# Mutating a nanobody against a YokE-like PH domain

The nanobody covered a surface formed mostly by β-strands and their neighbouring loops on a YokE-like PH domain-containing protein from Loigolactobacillus bifermentans. Aromatic and aliphatic side chains lay there alongside charged ones. All structures and outcomes described here were computed, and no binding was measured.

Target sequence: MLEPVSHGSIWDEVIEMNTYLEIIENQQAQFCYTNLYFTADSLQLTYTAGKQSTRRDTLDLTQIKQGIQDEFLGATRISFHYGDREYVFFSQGNGIIEYLTDHLGDQLVKIARTENAS

Starting nanobody: QVQLQESGGGLVQAGGSLRLSCTASGRADSIKLMGWFRQAPGKEREFVATVFIPLGLTDYADSVKGRFTISRDNAKNTVYLQMNSLKPEDTAVYYCAALVSTAGTGIEDYDYWGQGTQVTVSS

Folding the sequences together gives this model.
């Protein structure tokens, strides 16, 4: 039986987002465009890595570590670790930061950096 | 290893325009930030503009907002600084800089620097 999946919508309980994501693993970074949504216990990521097949990451929320909210070029950035990977999200005016903080808020440590790009 | 080459500096009258170019070579595909800094005689090097290469996010010093525009051409590993409405206060050596990480964005975080190009704005 297929479970219904709704797109990000004001009147649905499950909201999907699409945003750019940097994944850092083994000191190598890749930039990709991901669909993401939260379930009760996981974060679901679906993205394409280069010309390879579509990748899906299911992140157990209890295993997300070292969540940080800071600033990058005067805009909000959120990062966290999962296993050997670091996932990095950047503010793009699409609501991604608010979406992430709504679901990860108590796992994120806010850090004020002395970065002064503005 | 990244190498940066600036071009486009020169002498211009106040109110005029110049366009600076910076081309990256070597491991240019590792660059996350490219930007411009400037240093006038007797002053510290200061931030002018930067662009986040993967997403095109930009930032500017308050003193140049509305007059300067940074842009990128990722296919050519090149960034441009279009400088309009130039003032004598813009006189400086302009340095291209590149950063291969997103851990910081301050002047002390930039890994690679060009040799600079002189911009002189006469009254």
């Amino acid at each position: 039986m297929l479970e219904p999946v709704s797109h990000g919508s004001i009147w649905d309980e499950v909201i999907e987002m699409n945003t750019y994501l940097e994944i850092i693993e083994n000191q190598q970074a890749q930039f990709c465009y991901t669909n993401l949504y939260f379930t009760a216990d996981s974060l679901q990521l679906t993205y394409t890595a280069g010309k390879q097949s579509t990748r899906r990451d299911t992140l157990d929320l209890t295993q997300i570590k070292q969540g940080i909210q800071d600033e990058f070029l005067g805009a909000t950035r959120i990062s966290f670790h999962y296993g050997d990977r670091e996932y990095v999200f950047f503010s793009q005016g699409n609501g991604i930061i608010e979406y992430l903080t709504d679901h990860l808020g108590d796992q994120l440590v806010k850090i004020a950096r002395t970065e002064n790009a503005s | 290893q990244v190498q940066l080459q600036e071009s486009g500096g020169g002498l211009v009258q106040a109110g005029g325009s110049l366009r600076l170019s910076c081309t990256a070579s070597g491991r240019a595909d590792s660059i996350k930030l490219m930007g411009w800094f400037r240093q006038a005689p007797g002053k510290e090097r200061e931030f002018v503009a930067t662009v986040f290469i993967p997403l095109g996010l930009t930032d500017y010093a308050d003193s140049v907002k509305g007059r300067f525009t940074i842009s990128r051409d990722n296919a050519k590993n090149t960034v441009y600084l279009q400088m309009n409405s130039l003032k004598p206060e813009d006189t400086a050596v302009y340095y291209c800089a590149a950063l291969v990480s997103t851990a910081g964005t301050g002047i002390e975080d930039y890994d690679y620097w060009g040799q600079g190009t002189q911009v002189t704005v006469s009254s």

Residues are numbered sequentially along each chain, without an antibody numbering scheme. At the start, the binder's CDR2 residues Phe52, Pro54 and Leu55 together covered a hydrophobic patch of target Tyr20, Phe31, Phe72, Leu73 and Phe90. Binder Leu33 in CDR1 and Thr105 in CDR3 also rested against Phe72 and Leu73. Each mutant was made from, and compared with, the best design so far, called the current lead. Mutations always refer to the binder.

## 1. Lys32→Ser

Lys32→Ser in CDR1 was predicted to be tolerated, with little change in affinity. The lysine had only grazed target Glu22 and Ala29, and serine stayed marginally in touch with Glu22, so there was probably little to lose. The pose shifted, bringing binder Ala103 against target Ile24 and taking Thr105 off Phe72. The starting design remained the current lead.

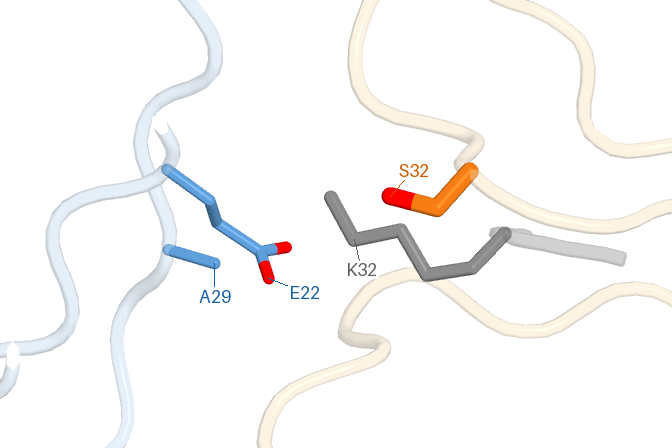
Lys32→Ser beside target Glu22 and Ala29, with the old side chain gray, the new one orange and target residues blue. Throughout, dashed lines are the polar contacts of just the one model drawn; the text goes by what most predictions agree on, which may be fewer bonds.

## 2. Thr102→His

With Thr102→His in CDR3, predicted affinity increased. Threonine had lain against target Phe72 and made a backbone hydrogen bond with Arg77, whereas histidine reached Ile24. Elsewhere, binder Lys32 formed a salt bridge with target Glu22, and binder Leu57 settled against Leu73 and Ala75, although Leu33 loosened from Leu73. The benefit may have come from both the ring's contact and these adjustments. This mutant became the current lead.

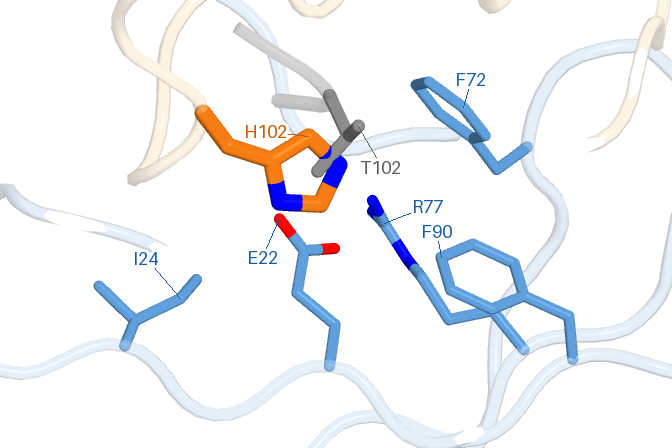
Thr102→His among target Glu22, Ile24, Phe72, Arg77 and Phe90.

## 3. Leu33→Glu

Leu33→Glu in CDR1 was predicted to be severely damaging and gave no reliable binding pose. Leucine had been only lightly in contact with target Phe72 and Leu73, so lost packing hardly explained the size of the effect. A carboxylate may have been costly to shield from water beside these nonpolar groups. The current lead was retained.

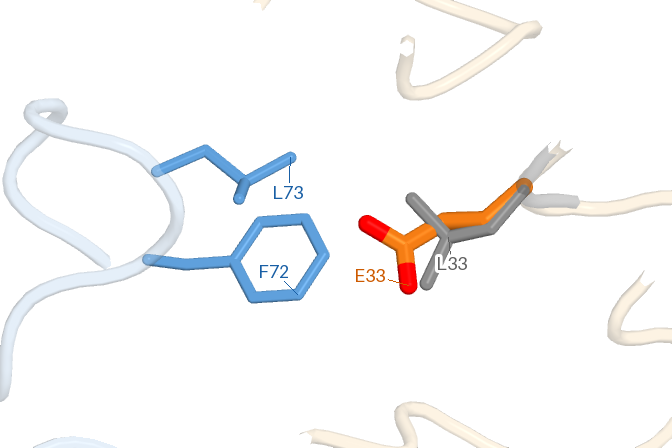
Leu33→Glu laid onto the earlier design's pose, near target Phe72 and Leu73.

## 4. His102→Leu

The predicted effect of His102→Leu was negative. Leucine lay against target Phe72 instead of Ile24, while binder Leu55 gained contact with Gln92. Since threonine had also favored Phe72, a flat ring reaching Ile24 seemed to suit this CDR3 position better than a branched side chain. Histidine was kept.

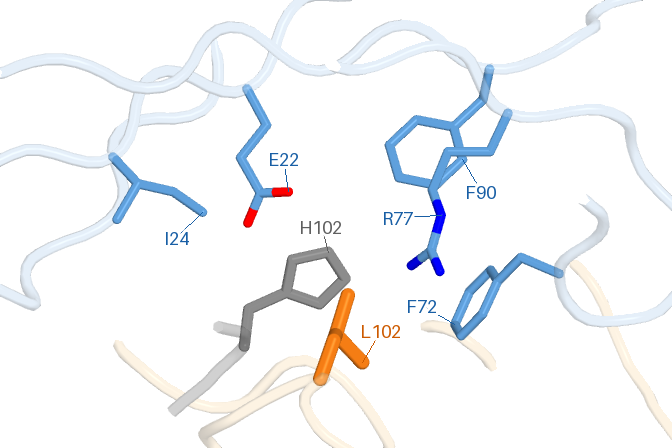
His102→Leu with target Glu22, Ile24, Phe72, Arg77 and Phe90.

## 5. Pro54→Ile, Ile107→Val and Asp109→Thr

Combining Pro54→Ile in CDR2 with Ile107→Val and Asp109→Thr in CDR3 sharply decreased predicted affinity, and the binder could not be placed with confidence. Only Pro54 had made a steady target contact, with Phe31. Removing proline could have loosened CDR2, but the CDR3 mutations could also have altered their own loop, and the causes were not separable. None was carried forward.

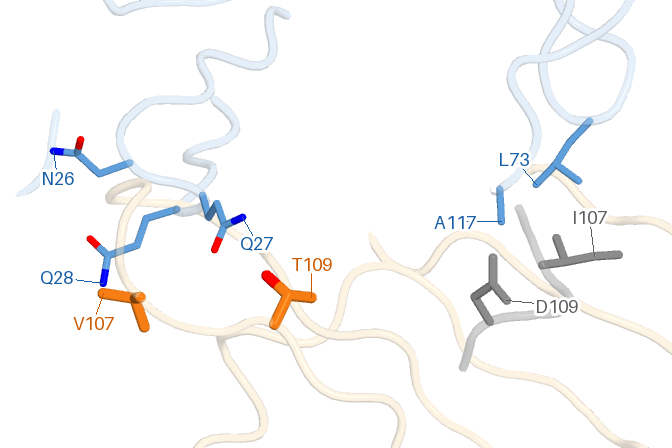
Ile107→Val and Asp109→Thr laid onto the earlier design's pose, with target Asn26, Gln27, Gln28, Leu73 and Ala117.

## 6. Leu57→Lys

Leu57→Lys in CDR2 had a strongly negative predicted effect, leaving no dependable model of the complex. Leucine had rested on target Leu73 and Ala75. Neither side chain can compensate a charge, which suggested that this spot called for a nonpolar partner. Leu57 stayed.

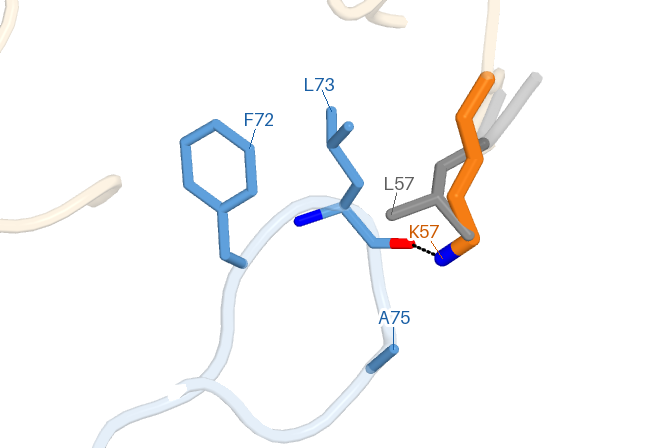
Lys replacing Leu57 near target Phe72, Leu73 and Ala75.

## 7. Lys32→Arg

Lys32→Arg was predicted to be advantageous. Arginine preserved the salt bridge with target Glu22 despite approaching the like charge of target Arg77, and binder Thr50 gained contact with Leu73. The longer side chain and broad guanidinium group may have paired with the glutamate more readily. Serine's earlier neutrality was consistent with this, because the bridge had not then formed. The mutant became the current lead.

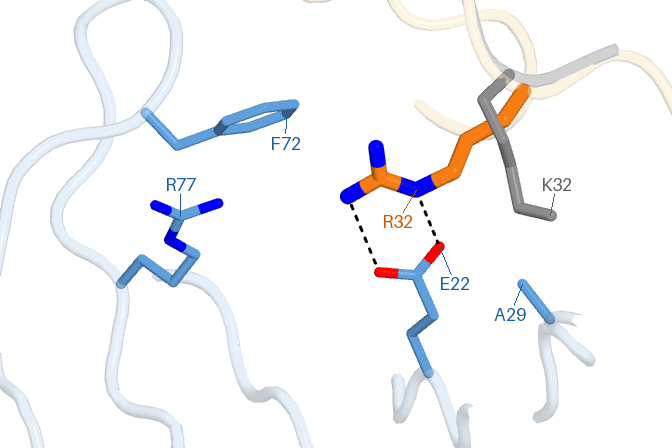
Lys32→Arg with target Glu22, Ala29, Phe72 and Arg77.

## 8. Gly104→Arg

Predicted affinity decreased with Gly104→Arg in CDR3. Glycine had made no steady contact, while arginine formed a salt bridge with target Glu86, a hydrogen bond with Ser79 and a backbone hydrogen bond with Arg77. However, the pose shifted and binder Thr105 lost Phe72. The new polar contacts apparently did not repay that rearrangement, and the mutation was dropped.

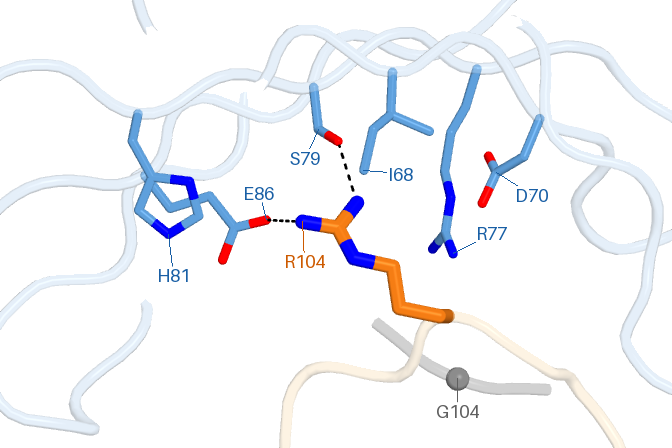
Gly104→Arg, with the old binder laid onto the new pose, among target Ile68, Asp70, Arg77, Ser79, His81 and Glu86.

## 9. Pro54→Glu

Pro54→Glu was predicted to be damaging. Glutamate still touched target Phe31, as proline had, but the pose shifted. The contacts alone did not explain the loss; proline's rigid, nonpolar ring may have fitted the phenyl group better than a flexible acid. The current lead was unchanged.

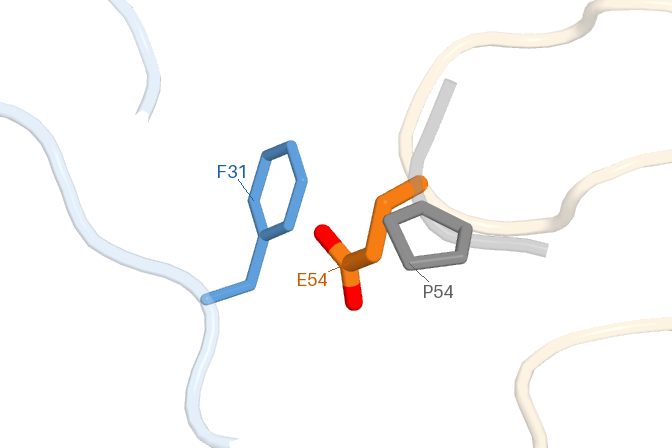
Pro54→Glu against target Phe31.

## 10. His102→Tyr, Gly104→Arg and Thr105→Tyr

Together, His102→Tyr, Gly104→Arg and Thr105→Tyr in CDR3 increased predicted affinity. His102 had by then only brushed target Gln27, and in the shifted pose Tyr102 restored contact with Ile24. Arg104 lay along target Ile68 and Arg77, formed salt bridges with Asp70 and Glu86, and hydrogen-bonded to Ser79 and, through the backbone, to Arg77. The acids plausibly offset its closeness to Arg77's positive charge. Tyr105 exchanged threonine's Phe72 contact for a hydrogen bond with Asp70. Binder Arg32 also gained target Ala29, while Thr50 loosened from Leu73.

Because Arg104 alone had been unfavorable, its value appeared to depend on its neighbours, and no single mutation could be credited. All three entered the current lead.

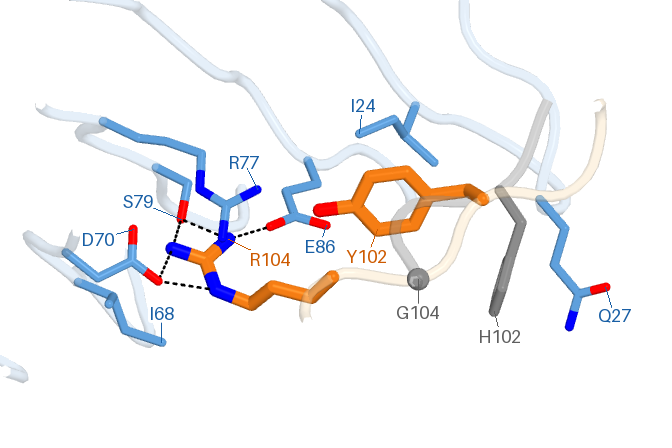
Gly104→Arg and His102→Tyr with target Ile24, Gln27, Ile68, Asp70, Arg77, Ser79 and Glu86.

## 11. Ile31→Val, Val100→Ser and Gly106→Trp

Ile31→Val in CDR1, with Val100→Ser and Gly106→Trp in CDR3, left predicted affinity about the same. Binder positions 31 and 100 made no steady target contact before or after, and tryptophan merely skimmed target Leu73, which glycine had not engaged. Binder Arg32 lost Ala29 and sat near target Arg77. These positions seemed peripheral to the interface, and the mutations were not adopted.

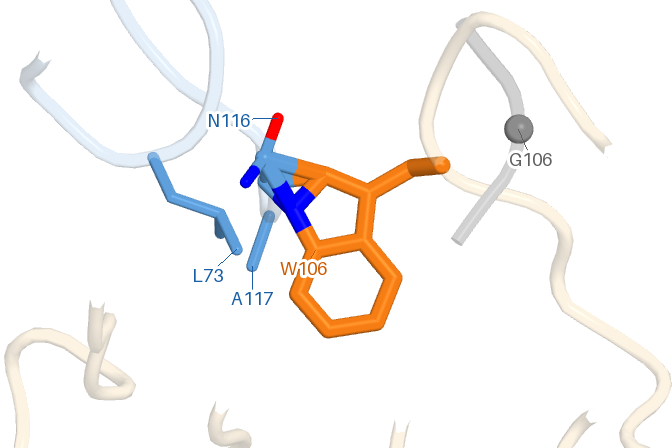
Gly106→Trp near target Leu73, Asn116 and Ala117.

## 12. Leu33→His, Thr50→Phe and Leu55→Ile

Leu33→His in CDR1, with Thr50→Phe and Leu55→Ile in CDR2, was predicted to be highly damaging, and no credible pose emerged. Leu33 and Thr50 had lightly touched target Leu73, while Leu55 had nestled against Tyr20, Phe31 and Phe90. Crowding near Leu73 or a poorer fit of the β-branched isoleucine could have been responsible. The current lead stood.

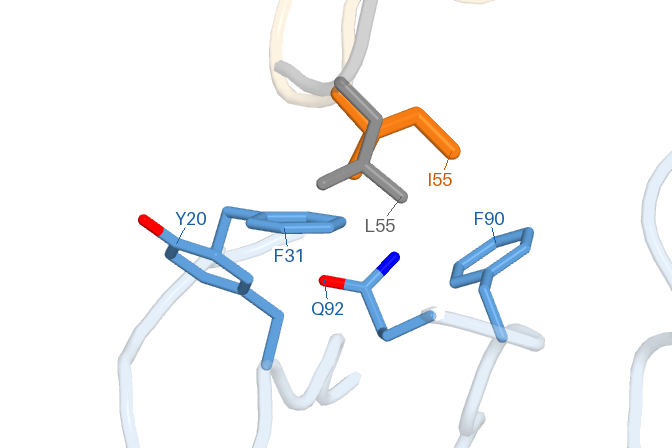
Leu55→Ile laid onto the earlier design's pose, with target Tyr20, Phe31, Phe90 and Gln92.

## 13. Tyr105→Leu

Tyr105→Leu had a negative predicted effect. Leucine could not keep the hydrogen bond with target Asp70 and found no other steady contact. Binder Tyr102 gained a hydrogen bond with Glu86, which evidently did not compensate. This supported a contribution from tyrosine's reach and hydroxyl group, and Tyr105 was retained.

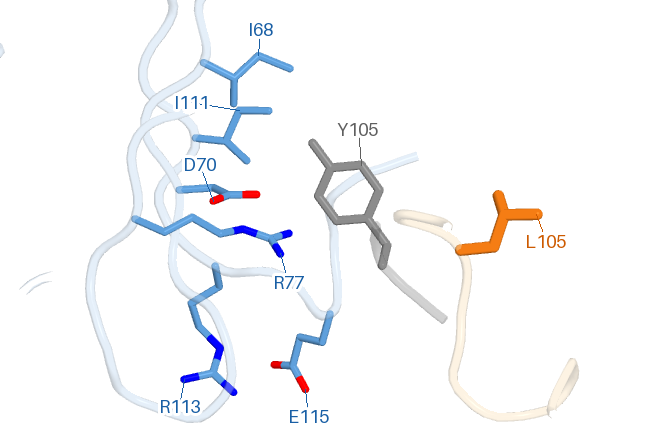
Tyr105→Leu with target Ile68, Asp70, Arg77, Ile111, Arg113 and Glu115.

## 14. Leu55→Met

Leu55→Met decreased predicted affinity. Methionine contacted the same target rings, Tyr20, Phe31 and Phe90, but binder Arg32 lost Ala29 and Tyr105 lost its bond with Asp70. The more flexible side chain may have seated the binder slightly differently, affecting the other loops. Leucine was kept.

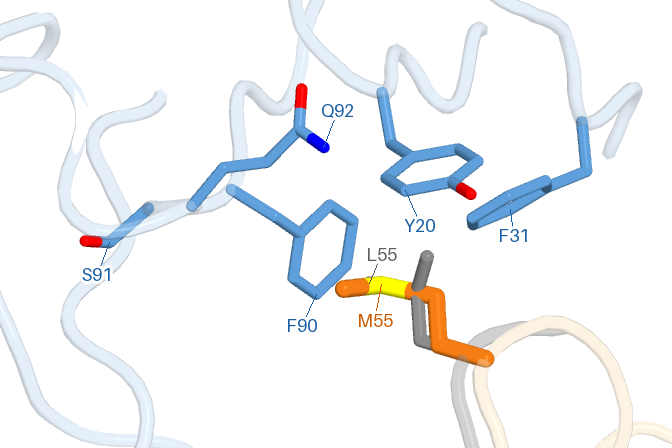
Leu55→Met among target Tyr20, Phe31, Phe90, Ser91 and Gln92.

## 15. Leu55→Val, Tyr102→Ser and Arg104→Ser

With Leu55→Val, Tyr102→Ser and Arg104→Ser, predicted affinity fell steeply. Valine kept target Tyr20 and gained Gln92 but lost Phe31 and Phe90. Ser102 touched Phe31 instead of Ile24, and Ser104 retained none of arginine's contacts. In the shifted pose, binder Phe52 and Pro54 left Phe31 for Tyr20, and Arg32 moved from Ala29 to Phe31. Shortening side chains in both CDR2 and CDR3 probably removed the anchors of the earlier pose, though their shares were unresolved. The mutant was set aside.

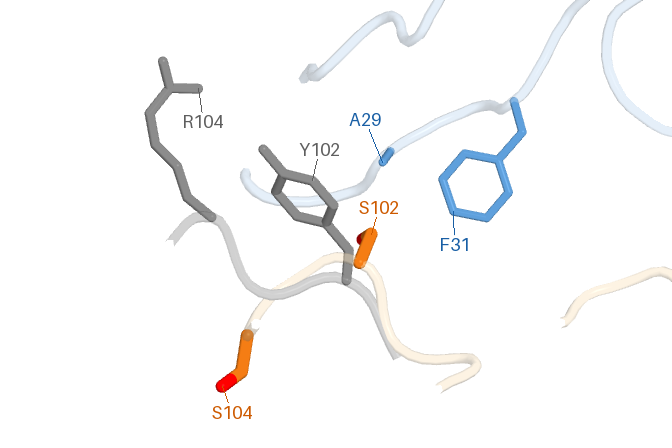
Arg104→Ser and Tyr102→Ser, with the old binder laid onto the new pose, near target Ala29 and Phe31.

## The resulting design

The best design was mutant 10, which differed from the start by Lys32→Arg, Thr102→Tyr, Gly104→Arg and Thr105→Tyr. Its predicted affinity was far higher than the starting design's, and its interface was modelled with confidence.

Final nanobody: QVQLQESGGGLVQAGGSLRLSCTASGRADSIRLMGWFRQAPGKEREFVATVFIPLGLTDYADSVKGRFTISRDNAKNTVYLQMNSLKPEDTAVYYCAALVSYARYGIEDYDYWGQGTQVTVSS

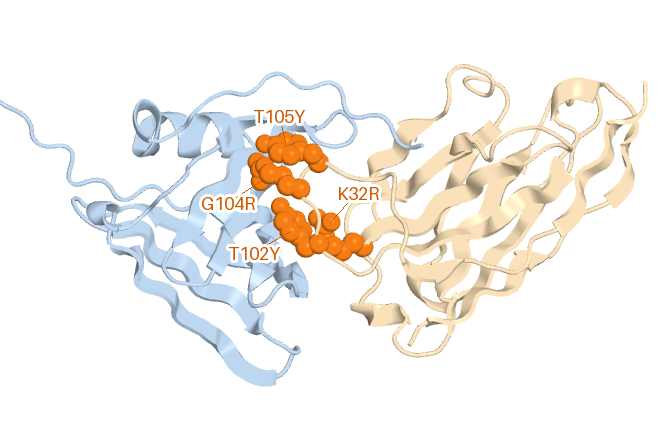
The final complex, with the target pale blue, the binder pale orange and side chains that differ from the start as orange spheres.

## What the target wants from a binder

The predictions favored a closely fitted hydrophobic CDR2. Binder Phe52, Pro54 and Leu55 together covered target Tyr20, Phe31, Phe72 and Phe90, and Leu57 covered Leu73 and Ala75. In CDR3, a ring at position 102 suited target Ile24, and Ile107 rested on Asn116 and Ala117.

Around this core, the predictions favored long side chains that paired with the target's acids: Arg32 with Glu22, Tyr105 with Asp70, and Arg104 with Asp70 and Glu86. Arg104 was part of a gain only when introduced with the two tyrosines.

They disfavored charges at binder positions 33, 54 and 57, leucine at 102 or 105, and even the conservative exchange of Leu55 for methionine. Added bulk at position 106, tested alongside other mutations, brought no predicted benefit.